# Editing a nanobody against a NinB family protein

The target is a NinB family protein from Xanthomonadales: MKLATESDRTRFIAFVQGQPLPLDVDCKPWRKSRSNDQNAMLWAMYAPLAEHMGYDAEDVHEWMCGHFWGWKDIKVPKTPRNPEGLASVPMRSTTRDENGKRNVIDKATFSKFVEMVDRVAAQAGVFIPMREAA

The starting nanobody, numbered sequentially along its chain: QVQLVESGGGLVQAGGSLRLSCAASGFFFAIAIMGWYRQAPGKQRELVAAIDALSNTEYADFVEGRFTISRGNAKNTVYLQMNSLSVEDTAVYYCATLVGGRGGAARRYWGQGTQVTVSS

Structure prediction before any mutation:
Amino acid sequence: MKLATESDRTRFIAFVQGQPLPLDVDCKPWRKSRSNDQNAMLWAMYAPLAEHMGYDAEDVHEWMCGHFWGWKDIKVPKTPRNPEGLASVPMRSTTRDENGKRNVIDKATFSKFVEMVDRVAAQAGVFIPMREAA
Amino acid sequence: QVQLVESGGGLVQAGGSLRLSCAASGFFFAIAIMGWYRQAPGKQRELVAAIDALSNTEYADFVEGRFTISRGNAKNTVYLQMNSLSVEDTAVYYCATLVGGRGGAARRYWGQGTQVTVSS
């Protein structure tokens, strides 16, 4: 929760006063989330790749996660086109661990992930106009 | 539609070499994970080698440094250079790719295969 104004502070104090004890409270200076800015940059990098591939950005993201962390097989309904009933999904994503629980990767790992995306685009001959200088 | 067409198979004497090619179309080759698999009569299909978009490679233990996978993105083609062949390498060799479905999980697609026969 962000306390941006004196009004916010006053409301928070009133809330705390109404809570039973013992109470555990942690306060720290607010900072703009770097993960939100990094995600916006990452999804902007996907746009030219998605356009070039003819896929949407979520499909591109899934491919990049699989390239970075590897793939695992899951069972799906068998069909004539998939008689083995197998499909592959990434082991994890940038925001969810192998069990599907929310777990945001750290800054160092995110930077390596972005470098991989940039290198894959370069190998594919796709220009990404918004990538950061190395 | 995904299409994978293998070529370069044939009959070769033990100790010889072959180069397999797989021409790909119907998907964005440059970011695909490409692989070579093989299947001998009465056996399950097994991985031989794989290569990702960054040219990182994996090989089955039985390759023992004799085979090299590579990719030519300009030609949408993946290659398998096979050296020091033995009778145990006799199989149908399949090119494969992992392709994501629109809104779904990725699936493997296979070529029709090319026969490699190694005679003693």
């Amino acid at each position: 929760m962000k306390l941006a104004t004196e009004s916010d502070r006053t409301r928070f104090i009133a809330f705390v006063q109404g809570q039973p004890l013992p109470l555990d409270v942690d306060c720290k200076p607010w900072r703009k989330s770097r993960s939100n800015d990094q995600n916006a940059m990452l999804w902007a990098m996907y746009a030219p790749l998605a356009e070039h591939m003819g896929y949407d950005a979520e499909d591109v993201h899934e491919w990049m996660c699989g390239h970075f962390w590897g793939w695992k097989d899951i069972k799906v309904p068998k069909t004539p086109r998939n008689p083995e009933g197998l499909a592959s999904v990434p082991m994890r994503s940038t925001t969810r661990d192998e069990n599907g629980k929310r777990n945001v990767i750290d800054k160092a790992t995110f930077s390596k992930f972005v470098e991989m995306v940039d290198r894959v685009a370069a190998q594919a001959g796709v220009f990404i106009p918004m990538r950061e200088a190395a | 539609q995904v299409q994978l067409v293998e070529s370069g198979g044939g009959l070769v004497q033990a100790g010889g070499s072959l180069r397999l090619s797989c021409a790909a179309s119907g998907f964005f080759f440059a970011i695909a994970i490409m692989g070579w698999y093989r299947q001998a009569p009465g056996k399950q299909r097994e991985l031989v080698a794989a290569i990702d978009a960054l040219s990182n490679t994996e090989y089955a233990d039985f390759v023992e440094g004799r085979f090299t996978i590579s990719r030519g993105n300009a030609k949408n083609t993946v290659y398998l250079q096979m050296n020091s062949l033995s009778v145990e390498d006799t199989a149908v060799y399949y090119c494969a790719t992992l392709v994501g479905g629109r809104g779904g999980a990725a699936r493997r697609y296979w070529g029709q295969g090319t026969q490699v026969t190694v005679s003693s």

All structures and effects on binding here are a prediction model's presumably sensible guesses, and none has been measured.

## Round 1: A53V

Q: The binder's Ala53, in CDR2, rests against target His67 and Val120. What does A53V do?

A: The prediction is about level, so the parent sequence, the best design so far, stays. Valine meets the same two residues, and its extra methyl groups apparently add little.

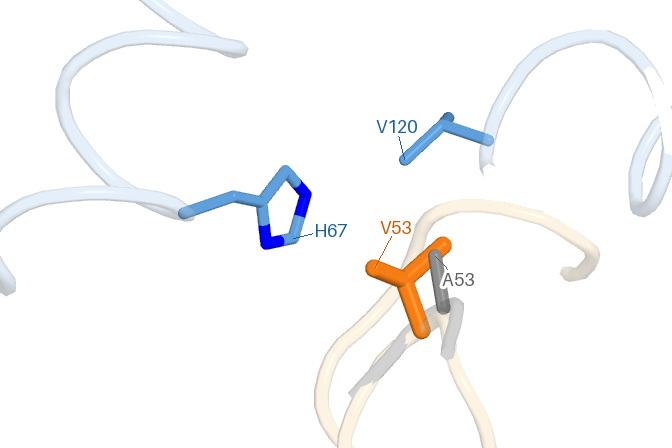
A53V beside target His67 and Val120, with the old side chain gray, the new one orange and target residues blue. Only one of the repeated predictions is pictured each time, with dashes for its possible hydrogen bonds; the text follows the consensus of the predictions, so the two can differ.

## Round 2: G101Q

Q: Gly101, in the binder's CDR3, only grazes target Asp59. How does G101Q fare?

A: It makes little predicted difference and is not kept. Glutamine also just brushes Asp59, suggesting that its side chain finds no useful partner.

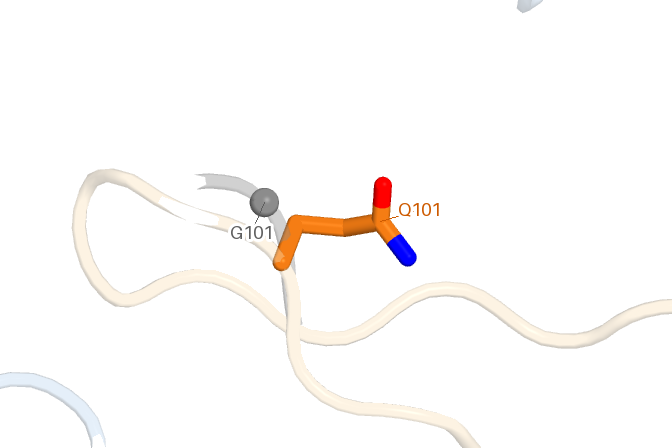
G101Q, with no target residue close enough to be drawn.

## Round 3: D52S

Q: The binder's Asp52, in CDR2, lies against target His67. What follows from D52S?

A: The edit is expected to hurt and is dropped. The model can no longer place the nanobody reliably. Serine may lack the reach or negative charge that suits a neighboring histidine.

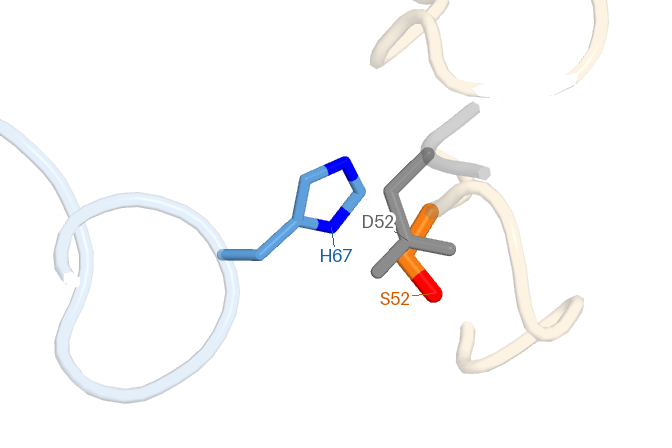
D52S beside target His67.

## Round 4: R108K

Q: Arg108 in CDR3 forms a salt bridge with target Asp73. Where does R108K leave the design?

A: It comes out behind in the prediction, so arginine stays. The variant's position on the target is uncertain. Since lysine is also positive, arginine's length or broad, hydrogen-bonding tip probably matters.

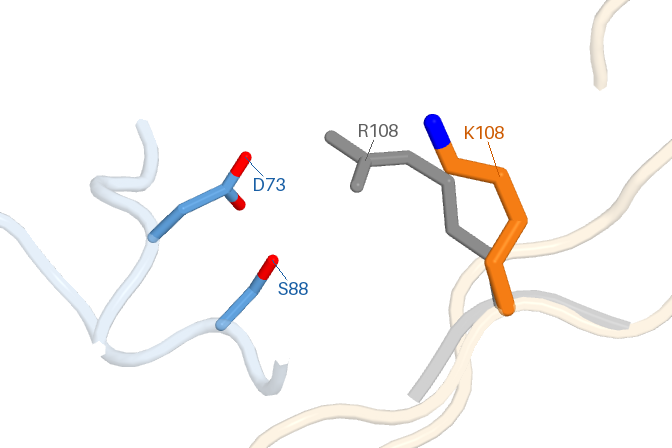
R108K laid onto the earlier design's pose, with target Asp73 and Ser88.

## Round 5: L98M

Q: Leu98 in CDR3 sits against target Trp71. What is the effect of L98M?

A: The two designs are roughly tied, and leucine stays. Methionine touches target Trp63 as well as Trp71, and binder Ile33 also reaches Trp63. These added contacts bring no clear gain, so either hydrophobic side chain seems adequate.

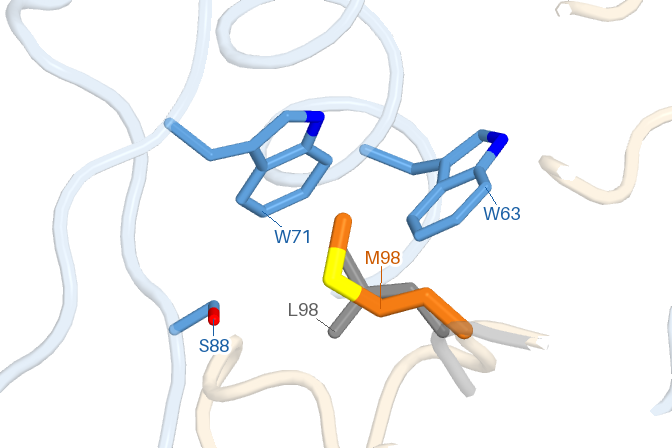
L98M with target Trp63, Trp71 and Ser88.

## Round 6: A106L

Q: Ala106 in CDR3 touches target Trp71 and Ser88, sharing a backbone-to-backbone hydrogen bond with the serine. What happens with A106L?

A: By the model, this variant is less likely to bind, and it is set aside. No dependable arrangement of the complex emerges. Backbones paired so closely may leave too little room for leucine.

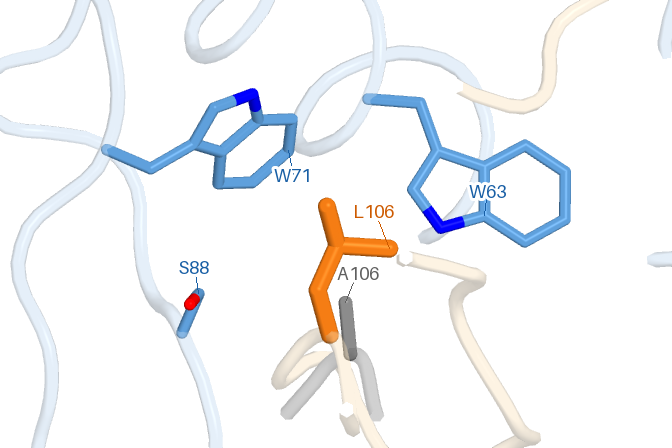
A106L with target Trp63, Trp71 and Ser88.

## Round 7: V99T

Q: Val99 in CDR3 makes glancing contact with target Tyr55 and Trp63. How does V99T compare?

A: Predicted binding is essentially unchanged, and the parent sequence stands. Threonine settles against Trp63. Its branched shape resembles valine's, which may explain why the added hydroxyl is tolerated.

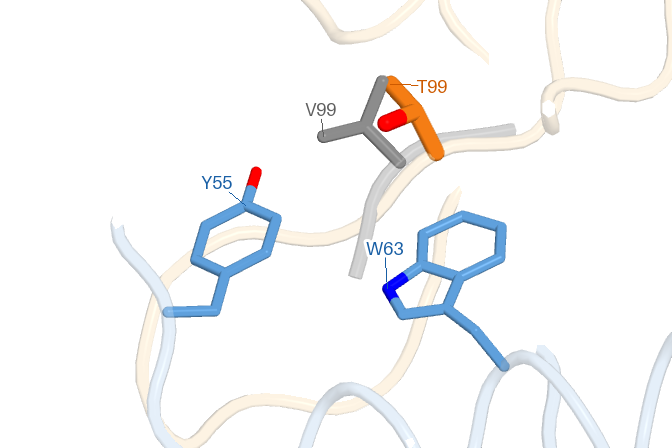
V99T near target Tyr55 and Trp63.

## Round 8: R108P

Q: Binder Arg108 still pairs with target Asp73. What does the model make of R108P?

A: It falls far behind and is discarded, with no trustworthy placement on the target. Proline cannot form the salt bridge, and its ring may also distort CDR3, which would explain a larger loss than with lysine.

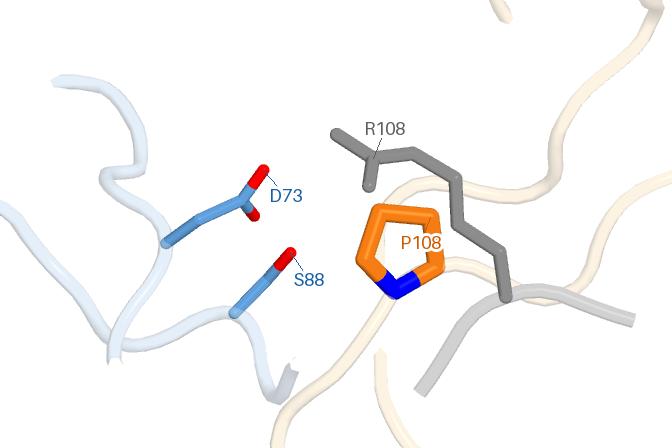
R108P with target Asp73 and Ser88.

## Round 9: R107Y

Q: Arg107 in CDR3 leans on target Asn82. How does R107Y fare?

A: It is expected to help and joins the parent sequence. Tyrosine lies against target Ala87 instead, while binder Ile33 gains contact with target Trp63. The flat ring plausibly covers alanine's small nonpolar surface better than a flexible, charged chain can.

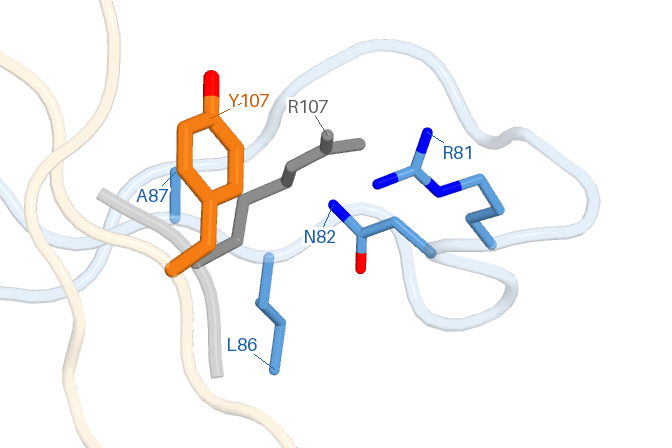
R107Y with target Arg81, Asn82, Leu86 and Ala87.

## Round 10: I31W

Q: Ile31 in CDR1 sits among target Met53, Trp63 and Val120, with its backbone hydrogen-bonded to Trp63. What does I31W do?

A: The variant is far less likely to bind, by the model, so isoleucine stays. On the target, tryptophan keeps Met53 and Val120, adds Leu49, Val60, Met64 and Ala124, and leaves Trp63, with the backbone bond moving to His67. Binder Phe28 loses target His52, Ala124 and Val126. The bulky ring seems to enter this hydrophobic pocket at the price of displacing CDR1.

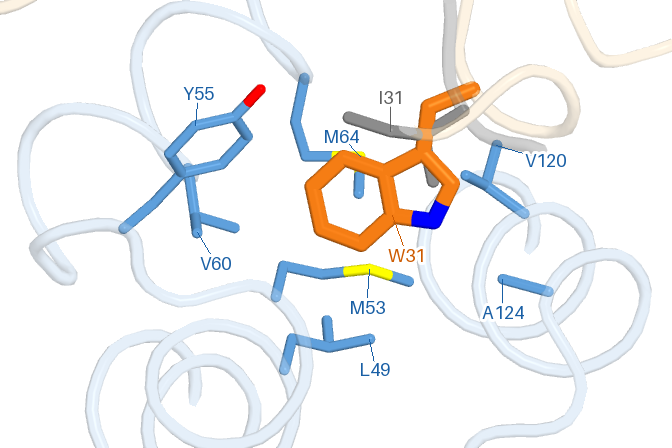
I31W among target Leu49, Met53, Tyr55, Val60, Met64, Val120 and Ala124.

## Round 11: L98Q

Q: In the current parent sequence, binder Leu98 touches both target Trp63 and Trp71. What comes of L98Q?

A: It is expected to hurt and is not adopted. Glutamine retains only Trp71. Binder Ile33 loses target Trp63, binder Phe28 loses target Val126, and binder Ala53 loses its backbone hydrogen bond to target His67. Since the similarly sized methionine is tolerated, polarity beside the tryptophans is the likely problem.

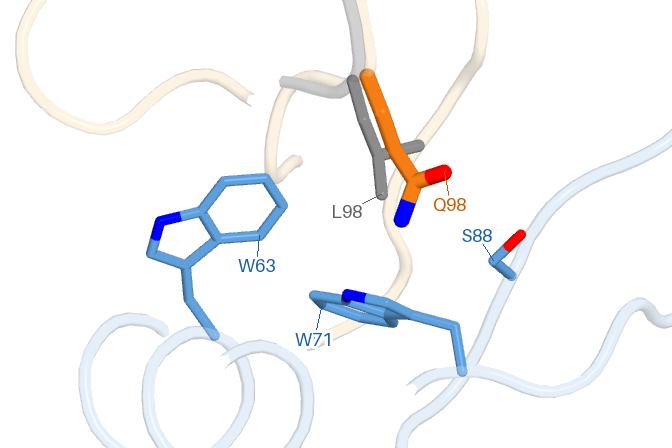
L98Q with target Trp63, Trp71 and Ser88.

## Round 12: A105R

Q: Ala105 in CDR3 skims target Ala87, Ser88 and Val89. Where does A105R leave the design?

A: It comes out ahead in the prediction and is carried forward. Arginine stretches across target Ile74, Val76 and Ala87. All three are nonpolar, so the benefit probably comes from its long side chain covering surface rather than from charge pairing.

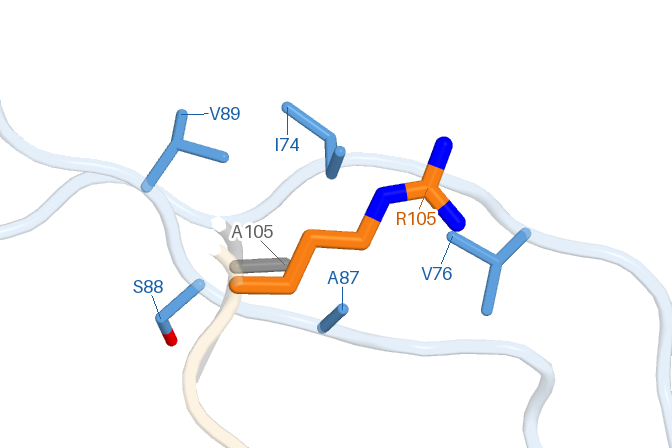
A105R with target Ile74, Val76, Ala87, Ser88 and Val89.

## Round 13: G104H

Q: The backbone of Gly104 in CDR3 hydrogen-bonds to target Asp59. What is the effect of G104H?

A: The model makes binding less likely, and glycine is retained. Histidine meets target Glu58 and Glu62 but gives up the Asp59 bond. Binder Ala53 and Ala106 also lose packing against target His67 and Trp63, respectively. Glycine may allow a turn that presents the backbone to Asp59.

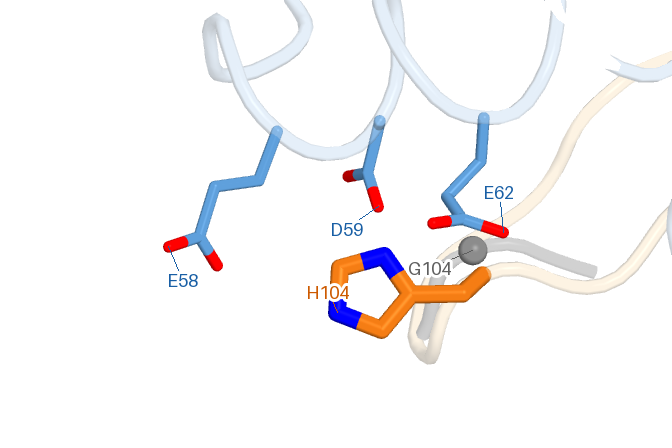
G104H near target Glu58, Asp59 and Glu62.

## Round 14: L54P

Q: Leu54 in CDR2 contacts target His67, Arg119 and Val120. How does L54P compare?

A: It trails the parent sequence in the prediction and is dropped. Proline trades Arg119 for target Met116. Binder Ile31 gains a backbone hydrogen bond to target His67, and binder Leu98 reaches target Ser88. However, binder Phe28, Ile33 and Asp52 lose target Ala124, Trp63 and His67, respectively. The rigid ring may bend CDR2 and shift how the nanobody sits.

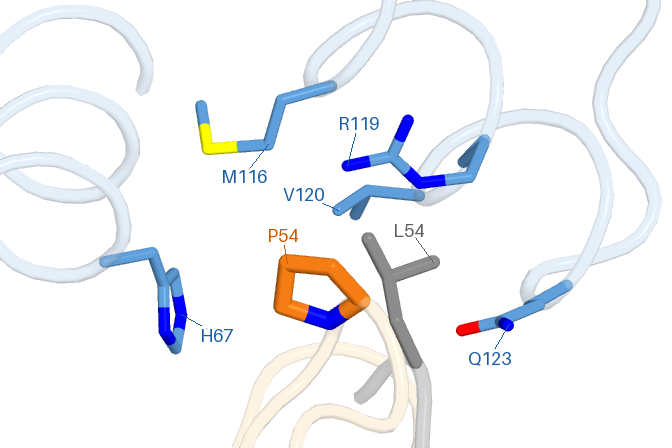
L54P with target His67, Met116, Arg119, Val120 and Gln123.

## Round 15: Y107I

Q: Binder Tyr107 covers target Ala87. What happens with Y107I?

A: The edit is expected to hurt badly, so tyrosine remains. The model cannot settle on how the two proteins meet. Hydrophobicity alone seems insufficient: unlike tyrosine and arginine, isoleucine branches next to the backbone, which may disturb this part of CDR3.

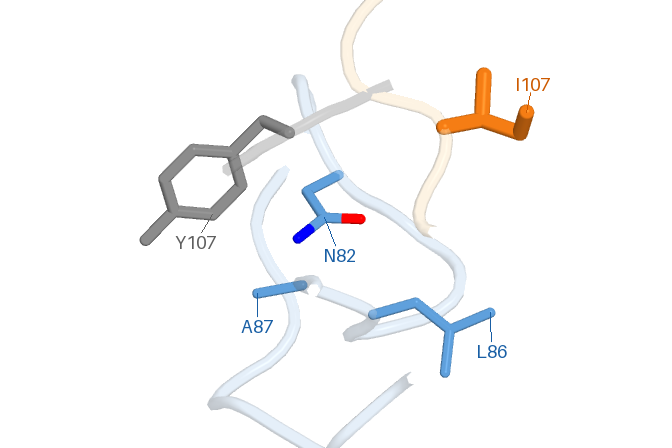
Y107I laid onto the earlier design's pose, with target Asn82, Leu86 and Ala87.

## Round 16: I31F

Q: Binder Ile31 still touches target Met53, Trp63 and Val120, with its backbone bond to Trp63. What follows from I31F?

A: It comes out behind in the prediction and is not kept. Phenylalanine adds target Leu49 and Ala124 but leaves Trp63, and its backbone bonds to target His67 instead. Binder Ile33 also loses Trp63, and binder Ala53 parts from His67. Both aromatic replacements appear too bulky, with the larger tryptophan costing more.

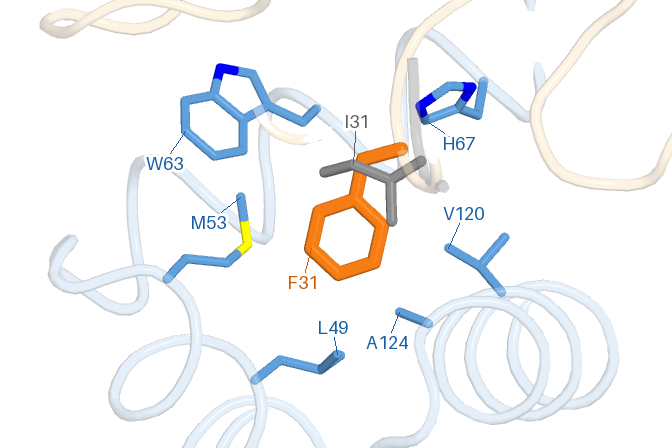
I31F among target Leu49, Met53, Trp63, His67, Val120 and Ala124.

## Round 17: G100I

Q: Gly100 in CDR3 makes a backbone hydrogen bond to target Tyr55. What does G100I do?

A: The variant is more likely to bind, by the model, and becomes the parent sequence. Isoleucine keeps the bond and nestles among target Met53, Tyr55, Val60 and Trp63. Binder Arg102 gains a hydrogen bond to the backbone of target Gly54. Binder Phe28 and Ala30 leave target Ala124, while target Gln123 now touches Ala30 and hydrogen-bonds to Asn73 of the binder's framework. The likeliest reason for the gain is that isoleucine fills a hydrophobic hollow that glycine leaves empty.

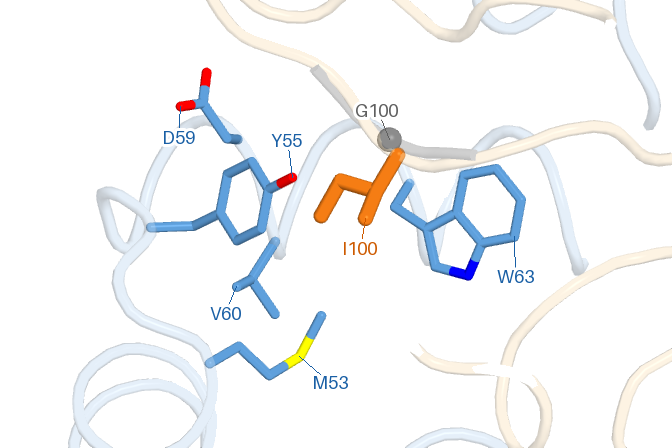
G100I with target Met53, Tyr55, Asp59, Val60 and Trp63.

## What this target wants

The best design carries G100I/A105R/R107Y and comes out far ahead of the start, with a confidently predicted interface: QVQLVESGGGLVQAGGSLRLSCAASGFFFAIAIMGWYRQAPGKQRELVAAIDALSNTEYADFVEGRFTISRGNAKNTVYLQMNSLSVEDTAVYYCATLVIGRGGRAYRYWGQGTQVTVSS

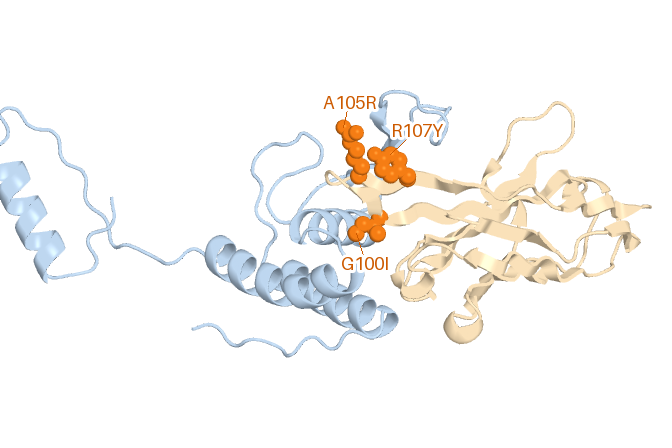
The whole final complex, with the target pale blue, the binder pale orange and the side chains of G100I/A105R/R107Y as orange spheres.

The predictions favor medium-sized hydrophobic side chains over the target patch formed by Met53, Val60, Trp63, Trp71 and Val120. Binder Ile31, Ile33, Leu98 and Ile100 supply them, with methionine an equal alternative at 98. Aromatic bulk at 31 and polar glutamine at 98 are disfavored.

Around target His67, the model prefers binder Asp52 to serine and Leu54 to proline, and it accepts alanine or valine at 53.

In CDR3, it favors keeping residues small where close backbone bonds seem to limit space: binder Gly104 at target Asp59, and binder Ala106 at target Ser88. Beside them, a long arginine at 105 and an aromatic tyrosine at 107 suit the surface around target Ala87, whereas isoleucine at 107 is strongly disfavored. Binder Arg108 is preferred to lysine or proline, although its starting salt bridge is not among the final design's contacts.

Across these predictions, touching more target residues is no guarantee of improvement. Added bulk appears to pay when it covers open nonpolar surface while preserving the backbone hydrogen bonds and the packing around target Trp63.